Substitutions in a nanobody directed at a FERM domain-containing protein

The starting design is a 124-residue nanobody (VHH) modelled against a FERM domain-containing protein from Euteleostomi. All structures and outcomes here come from computation, and no affinity is measured.

Target: MPNVLKVYLENGQTKAFRFESSTTVKDIVLTLQEKLSIRSIAHFALVLEEQYNLAKIHLLHEEELIAQVVQKRDSHDYRCLFRVCFVPRDPLDLLQEDPVAFEYLYLQVTLGLGEIMV

Starting design: QVQLQESGGGLVQAGDSLRLSCAASGRTSSIFVMGWFRQAPGKEREFVAGIPWFGPRTHYADFVKGRFTISRDNVKNTVYLQMNSLKPEDTAVYYCAAVMLRGGMRIDELERYWGQGTQVTVSS

Modelled complex:
């Protein structure tokens, strides 16, 4: 299989990224910033979602190597997601300064409401 | 800190309309999004409609587009769900939900609130 990472976006799209042994999580995040025209990337991260417990999310650190992330895990057990993980200081300022990021956050929060009901 | 009170449910005939209301009270200054979910007996809760507290964009589940409309009144801290052309399969308890955002939190620390629900029953 080629070295390809699938990343699931909150807008319903899936992006595929070819990677090499030196490709980091940060490299993928910055590529997504460019592709999505996000101005303020600091709110975003890659996370792994467990397929058997969708409430369990594992934050990937920016220095981690993609090759090692995928090697250590069975791909049937996880999806890689691109998500807002750090709340902006003021969501209204975000709407004005980075409406793409605002819409992403809005959809993520709205669609995720049912997943956290206990 | 925040209480959500739904109203407007009831028993109606197929084809009728209902308007649900959800009033938020308490510490409401950080409301980011409000929305409606529904749950029929023996089924999982499902998303119906959402509205951001700022900006124009609303979002609807595929099954309700064109029949239901979500709106808000920021002065009254209230959201509404106008439900037209009701069908028996719309029968469910409808829940209001709200998400609060404060700057500097992690996304997994979001404060989320649910109302007690209001029953909507649509007979054929």
């Amino acid at each position: 299989m080629p070295n390809v990472l699938k990343v699931y976006l909150e807008n319903g799209q899936t992006k595929a990224f070819r990677f090499e042994s030196s490709t980091t999580v940060k490299d993928i995040v910055l590529t997504l910033q460019e592709k999505l025209s996000i101005r303020s990337i600091a709110h975003f991260a890659l996370v792994l979602e467990e397929q058997y417990n969708l409430a369990k999310i594992h934050l990937l650190h920016e220095e981690e190597l993609i090759a090692q992330v995928v090697q250590k895990r069975d791909s049937h057990d996880y999806r890689c997601l691109f998500r807002v993980c750090f709340v902006p200081r003021d969501p209204l300022d975000l709407l004005q300064e980075d409406p793409v990021a605002f819409e992403y956050l809005y959809l993520q929060v709205t669609l995720g409401l049912g997943e956290i009901m206990v | 800190q925040v209480q959500l009170q739904e109203s407007g449910g009831g028993l109606v005939q197929a084809g009728d309309s209902l308007r649900l209301s959800c009033a938020a009270s308490g510490r409401t200054s950080s409301i980011f999004v409000m929305g409606w979910f529904r749950q029929a007996p023996g089924k999982e809760r499902e998303f119906v409609a959402g509205i951001p507290w700022f900006g124009p964009r609303t979002h609807y589940a595929d099954f309700v587009k064109g029949r239901f409309t979500i709106s808000r009144d920021n002065v009254k801290n209230t959201v509404y769900l106008q439900m037209n052309s009701l069908k028996p399969e719309d029968t469910a308890v409808y829940y209001c939900a709200a998400v609060m955002l404060r700057g500097g939190m992690r996304i997994d620390e979001l404060e989320r609130y649910w109302g007690q629900g209001t029953q909507v029953t649509v007979s054929s």

Numbering is sequential along each chain, rather than by an antibody scheme. Target residues are marked as such, and all others belong to the binder. CDR1, CDR2 and framework residues F37, F47 and W114 cover a mostly hydrophobic helical surface spanning target P91 to M117. CDR3 reaches both this surface and the neighbouring loop, making backbone hydrogen bonds with target C85 and V87. This design is the first lead.

Step 1. The predicted outcome of F32→L for engagement of the target is a large loss. In CDR1, F32 lies among target P91, F102, L105, Y106 and V109, and with leucine the complex has no reliable model. Leucine is still hydrophobic, so the site probably needs the size or flat face of the ring.

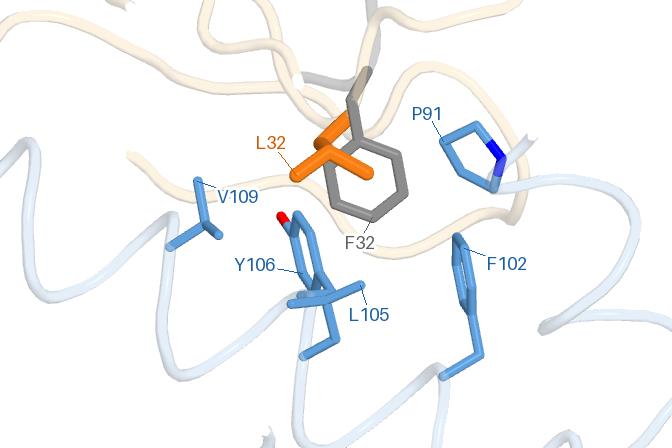
F32→L beside target P91, F102, L105, Y106 and V109, with the old side chain gray, the new one orange and target residues blue. Dashes in these pictures mark polar contacts in a single prediction; the text follows the consensus of the predictions, so the two can differ.

Step 2. The computed binding outcome for P52→S with L101→F, taking the current lead as the point of comparison, is a wash. In CDR2, serine rests against target Y106 as proline does. In CDR3, phenylalanine gives up the leucine's contact with target L105 and spreads along target V87 to P91. The broader contact brings no evident benefit, and neither substitution is kept.

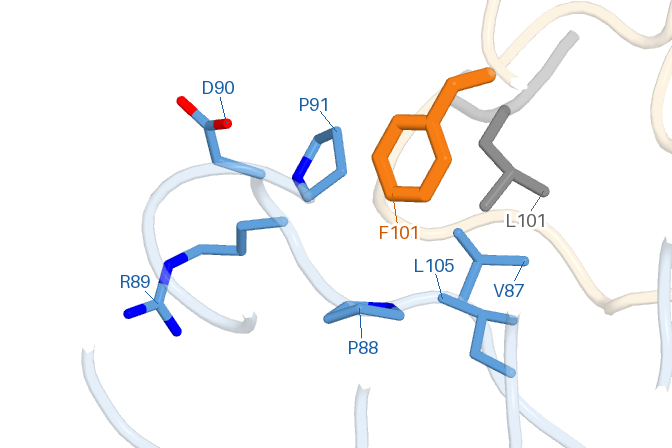
L101→F near target V87 to P91 and L105.

Step 3. The R106→A substitution is predicted to boost affinity for the target. This CDR3 arginine only grazes target L59 and C85 to V87, whereas alanine sits against target C85 and V87 and forms a backbone hydrogen bond with the former. Removing a long, charged side chain plausibly lets the two backbones approach. The binder shifts, with S30 gaining a hydrogen bond to the backbone of target R89 and F37 leaving target L113 and G114. This variant becomes the current lead.

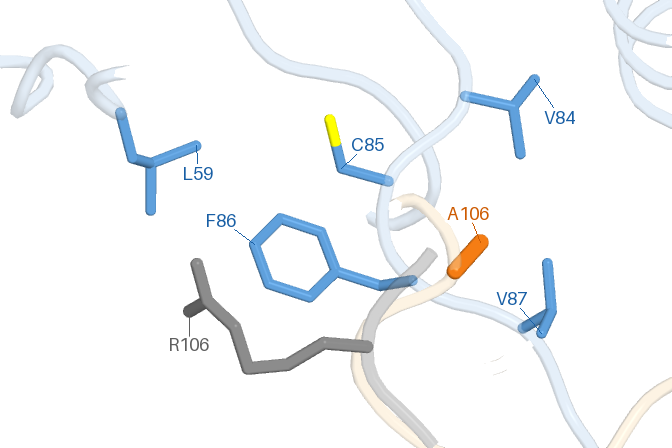
R106→A with target L59 and V84 to V87.

Step 4. Given F54→I and R112→N, predicted binding drops. At CDR2 position 54, isoleucine retains target P91 and L92 but exchanges target F102 for L95. In CDR3, asparagine loses the arginine's hydrogen bond to the backbone of target E115 and finds no stable partner. Either change could be responsible, and the lead stands.

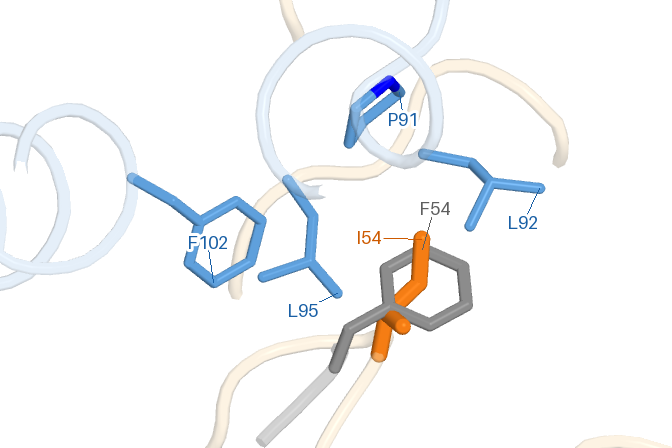
F54→I among target P91, L92, L95 and F102.

Step 5. The modelled outcome of V33→T, I51→L, V99→I and G104→S is a large loss of engagement. In the lead, V33 contacts target Y106, I51 scarcely reaches it, V99 meets target V109 and I116, and G104 pairs with the backbone of target V87. The variant cannot be placed with confidence. Added polarity at 33 or added bulk at 99 or 104 could each interfere, but the causes are not separable.

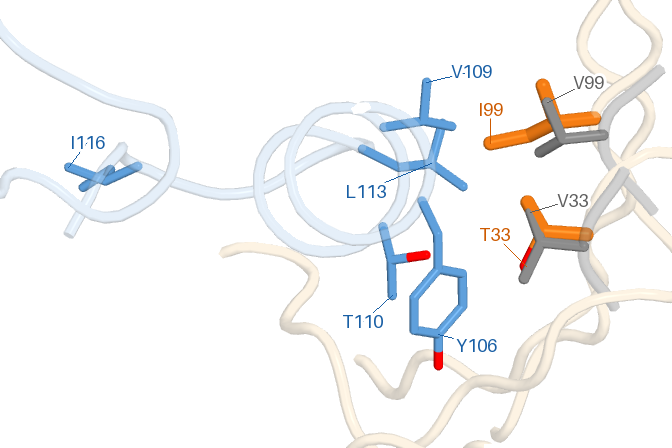
V33→T and V99→I near target Y106, V109, L113 and I116.

Step 6. For F32→L with G103→E, the predicted result against the current lead is a large loss. No dependable binding arrangement emerges. G103 in CDR3 only brushes target V87 to R89, and since F32→L alone has the same effect, little is learned about glutamate.

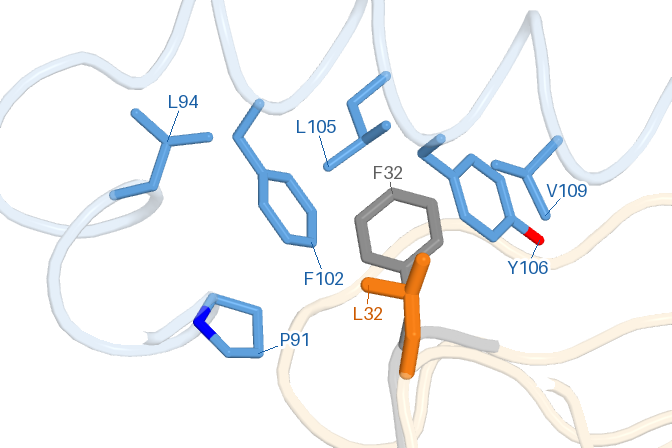
F32→L facing target P91, F102, L105, Y106 and V109.

Step 7. The I107→L substitution is expected to leave affinity about unchanged. This CDR3 residue keeps its contact with target C85 but loses target I57, on a strand. The site appears to tolerate either hydrophobic isomer, and the lead retains isoleucine.

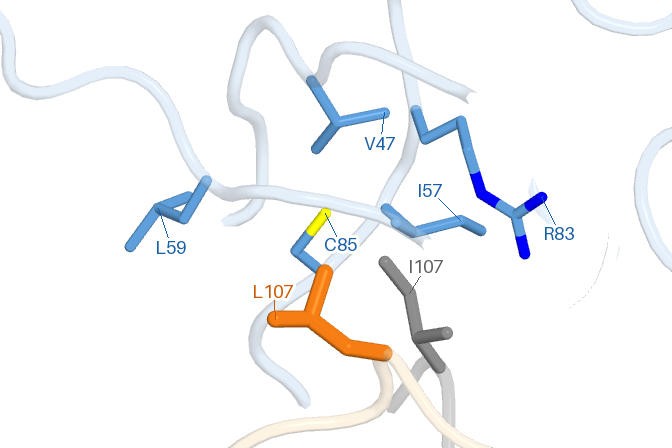
I107→L near target I57, L59 and C85.

Step 8. With V99→G, computed binding falls sharply. The CDR3 valine rests on target V109 and I116, and without it the binder's position is unresolved. Glycine presumably leaves a gap against this hydrophobic helix and may also loosen the base of the loop.

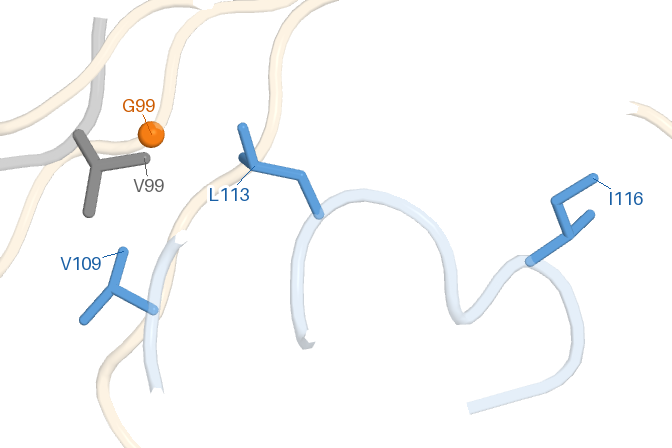
V99→G opposite target V109, L113 and I116.

Step 9. The predicted effect of S30→T, V33→F, T58→N and G103→S on engagement is a large loss. In the lead, S30 hydrogen-bonds to the backbone of target R89 and V33 contacts target Y106, while T58 and G103 are marginal. The variant yields no trustworthy complex. Crowding by the ring at 33 is a plausible cause, though it is not tested alone.

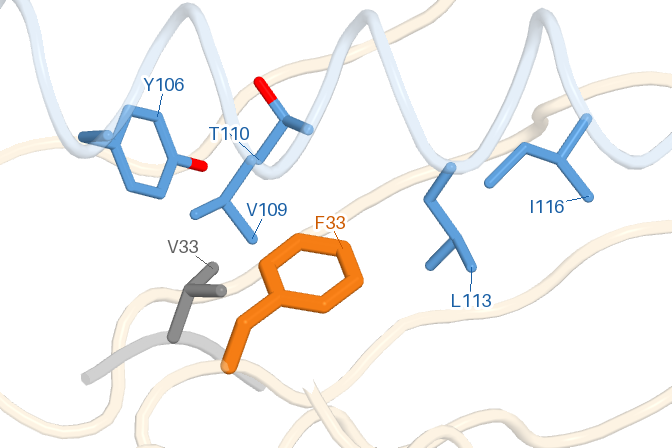
V33→F near target Y106, V109 and T110.

Step 10. The computed outcome for F32→L, R57→N, L101→P and G104→F, relative to the current lead, is a large loss. Besides removing the ring at 32, these substitutions alter the salt bridge from R57 to target E103, the packing of L101 on target V87 and P91, and the glycine paired with target V87. Placement is again uncertain, which F32→L alone could explain.

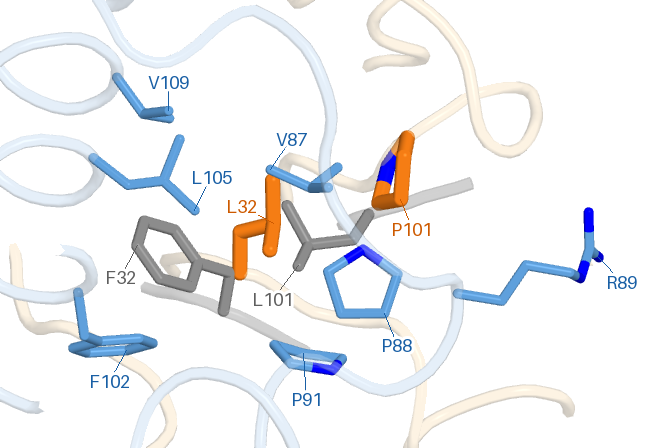
F32→L and L101→P with target V87, P91, F102 and L105.

Step 11. The F32→I substitution is predicted to compromise affinity severely. Isoleucine, like leucine, gives no credible model in place of the ring's contacts with target P91, F102, L105 and Y106. Moving the branch point evidently does not make up for the missing ring.

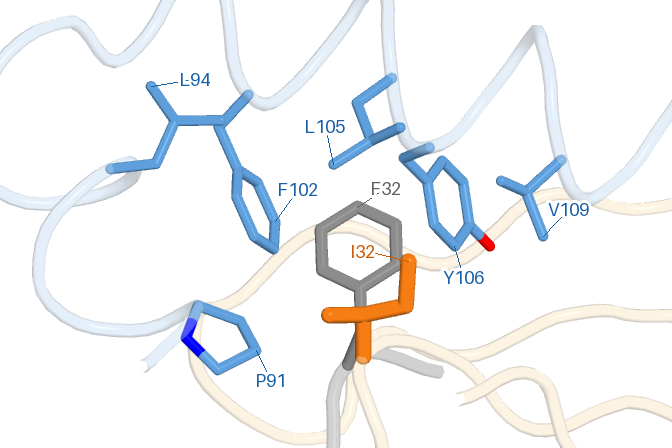
F32→I beside target P91, F102, L105 and Y106.

Step 12. Given G50→S, F54→I, L110→V and R112→N, modelled binding rises. In CDR2, S50 keeps the backbone hydrogen bond to target Y106 and adds another to that residue, while I54 contacts target L92, L95 and F102. In CDR3, N112 now lies against target L113 and I116, and V110 has no lasting contact. The binder shifts, returning F37 to target L113 and G114. Since F54→I and R112→N together are unfavorable in step 4, the difference lies with S50, V110 or both, and the new hydrogen bond makes serine the likelier contributor. All four substitutions enter the current lead.

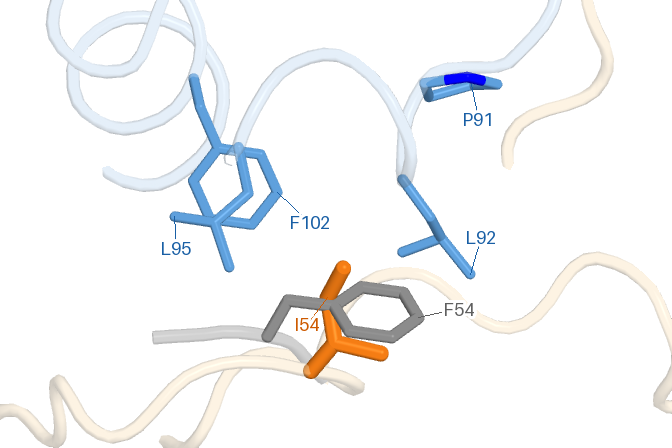
F54→I against target P91, L92, L95 and F102.

Step 13. The expected consequence of F32→A for engagement is a large loss. In this lead the ring also reaches target L92 and V109. A methyl group would leave most of that hydrophobic site empty, and no convincing complex is obtained.

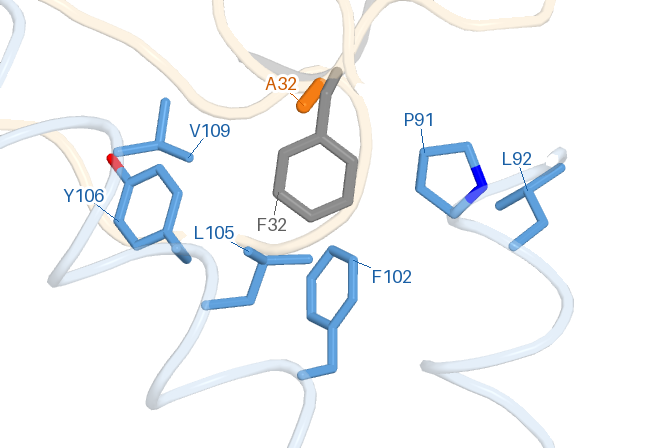
F32→A with target P91, L92, F102, L105, Y106 and V109.

Step 14. For I51→Y, L101→V, R102→Q and I107→V, the predicted comparison with the current lead shows a large loss. L101 contacts target V87, P91 and L105, and I107 contacts target V84 and C85, whereas I51 and R102 are peripheral. The variant has no well-defined placement. Shortening both hydrophobic CDR3 side chains may weaken packing, but a bulky tyrosine at 51 could also distort CDR2.

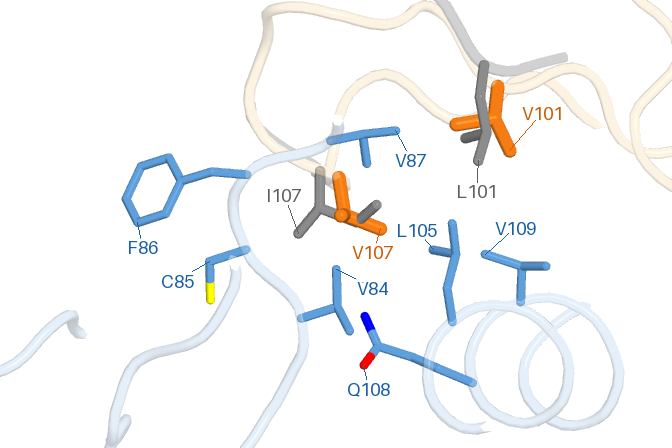
I107→V and L101→V near target V84 to V87 and L105.

Step 15. Together, R57→L and D108→P are predicted to boost affinity. In CDR2, leucine gives up the salt bridge to target E103 but lies against target F102, E103 and Y106, suiting their aromatic surface. In CDR3, aspartate has no steady partner, while proline contacts target V87 and may stiffen the loop. Backbone pairing also rearranges: G103 and G104 gain hydrogen bonds to target R89 and P88, respectively, and M105 loses its bond to target V87. Neither substitution is isolated, and both pass into the current lead.

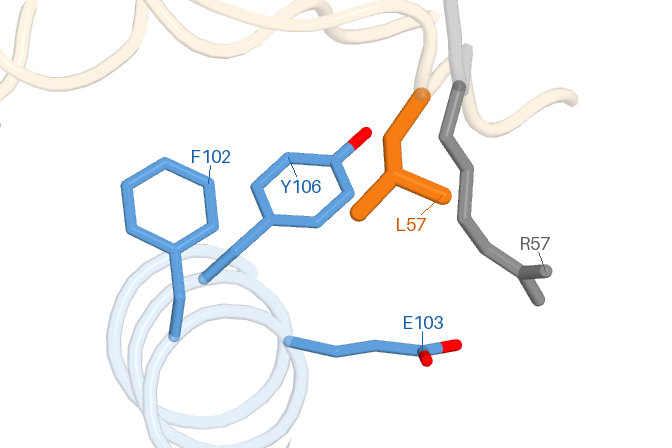
R57→L beside target F102, E103 and Y106.

Step 16. With F32→L and T58→L, computed binding drops steeply, and the binder's placement is again unreliable. T58 makes only glancing contact with target Y106. The result suggests that the remodelled interface still depends on the ring at 32.

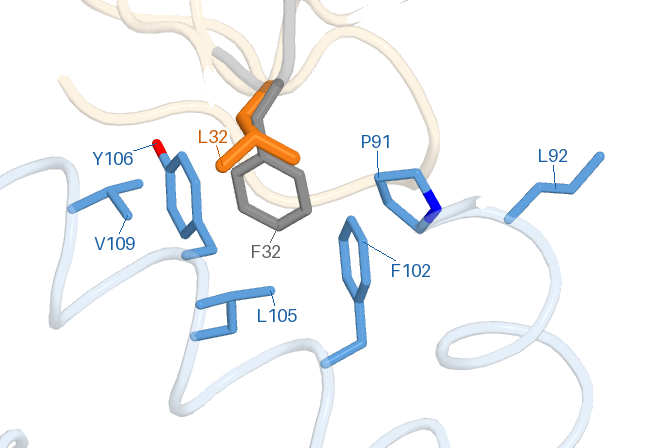
F32→L among target P91, L92, F102, L105, Y106 and V109.

Step 17. The predicted outcome of M100→L for engagement is essentially no change. Neither side chain at this CDR3 position holds a contact with the target, which probably explains the indifference. Methionine stays.

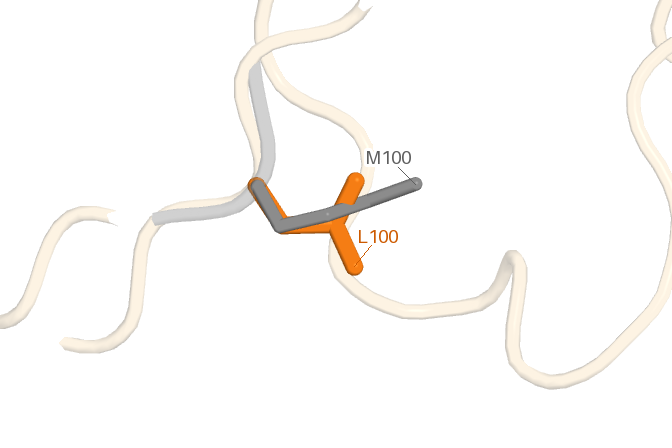
M100→L, with no target residue close enough to be drawn.

The best design is that of step 15, carrying G50→S, F54→I, R57→L, R106→A, D108→P, L110→V and R112→N. Its interface is modelled with confidence, and its predicted binding is far better than that of the starting design.

Final design: QVQLQESGGGLVQAGDSLRLSCAASGRTSSIFVMGWFRQAPGKEREFVASIPWIGPLTHYADFVKGRFTISRDNVKNTVYLQMNSLKPEDTAVYYCAAVMLRGGMAIPEVENYWGQGTQVTVSS

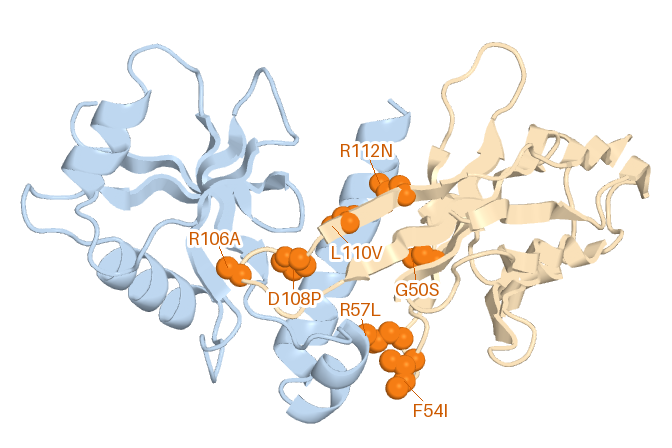
The final complex, with the target pale blue, the binder pale orange and side chains that differ from the start as orange spheres.

For this target, the predictions favor hydrophobic coverage of the helices combined with backbone pairing along the adjacent loop. The clearest requirements are phenylalanine at 32, among target P91, F102, L105 and Y106, and a hydrophobic side chain such as valine at 99, against target V109. Framework F37 and W114 extend coverage to target L113 and M117. Around target Y106 and F102, the best design places a small hydrogen-bonding serine at 50 and aliphatic residues at 54 and 57, each introduced in combination, and it does without the salt bridge to target E103. Along target C85 to R89, the predictions favor alanine over arginine at 106, accompanied by glycines at 103 and 104, isoleucine or leucine at 107 and proline at 108. They argue against smaller aliphatic residues at 32 and glycine at 99, and, less certainly, against changing V33 or shortening L101 and I107 together.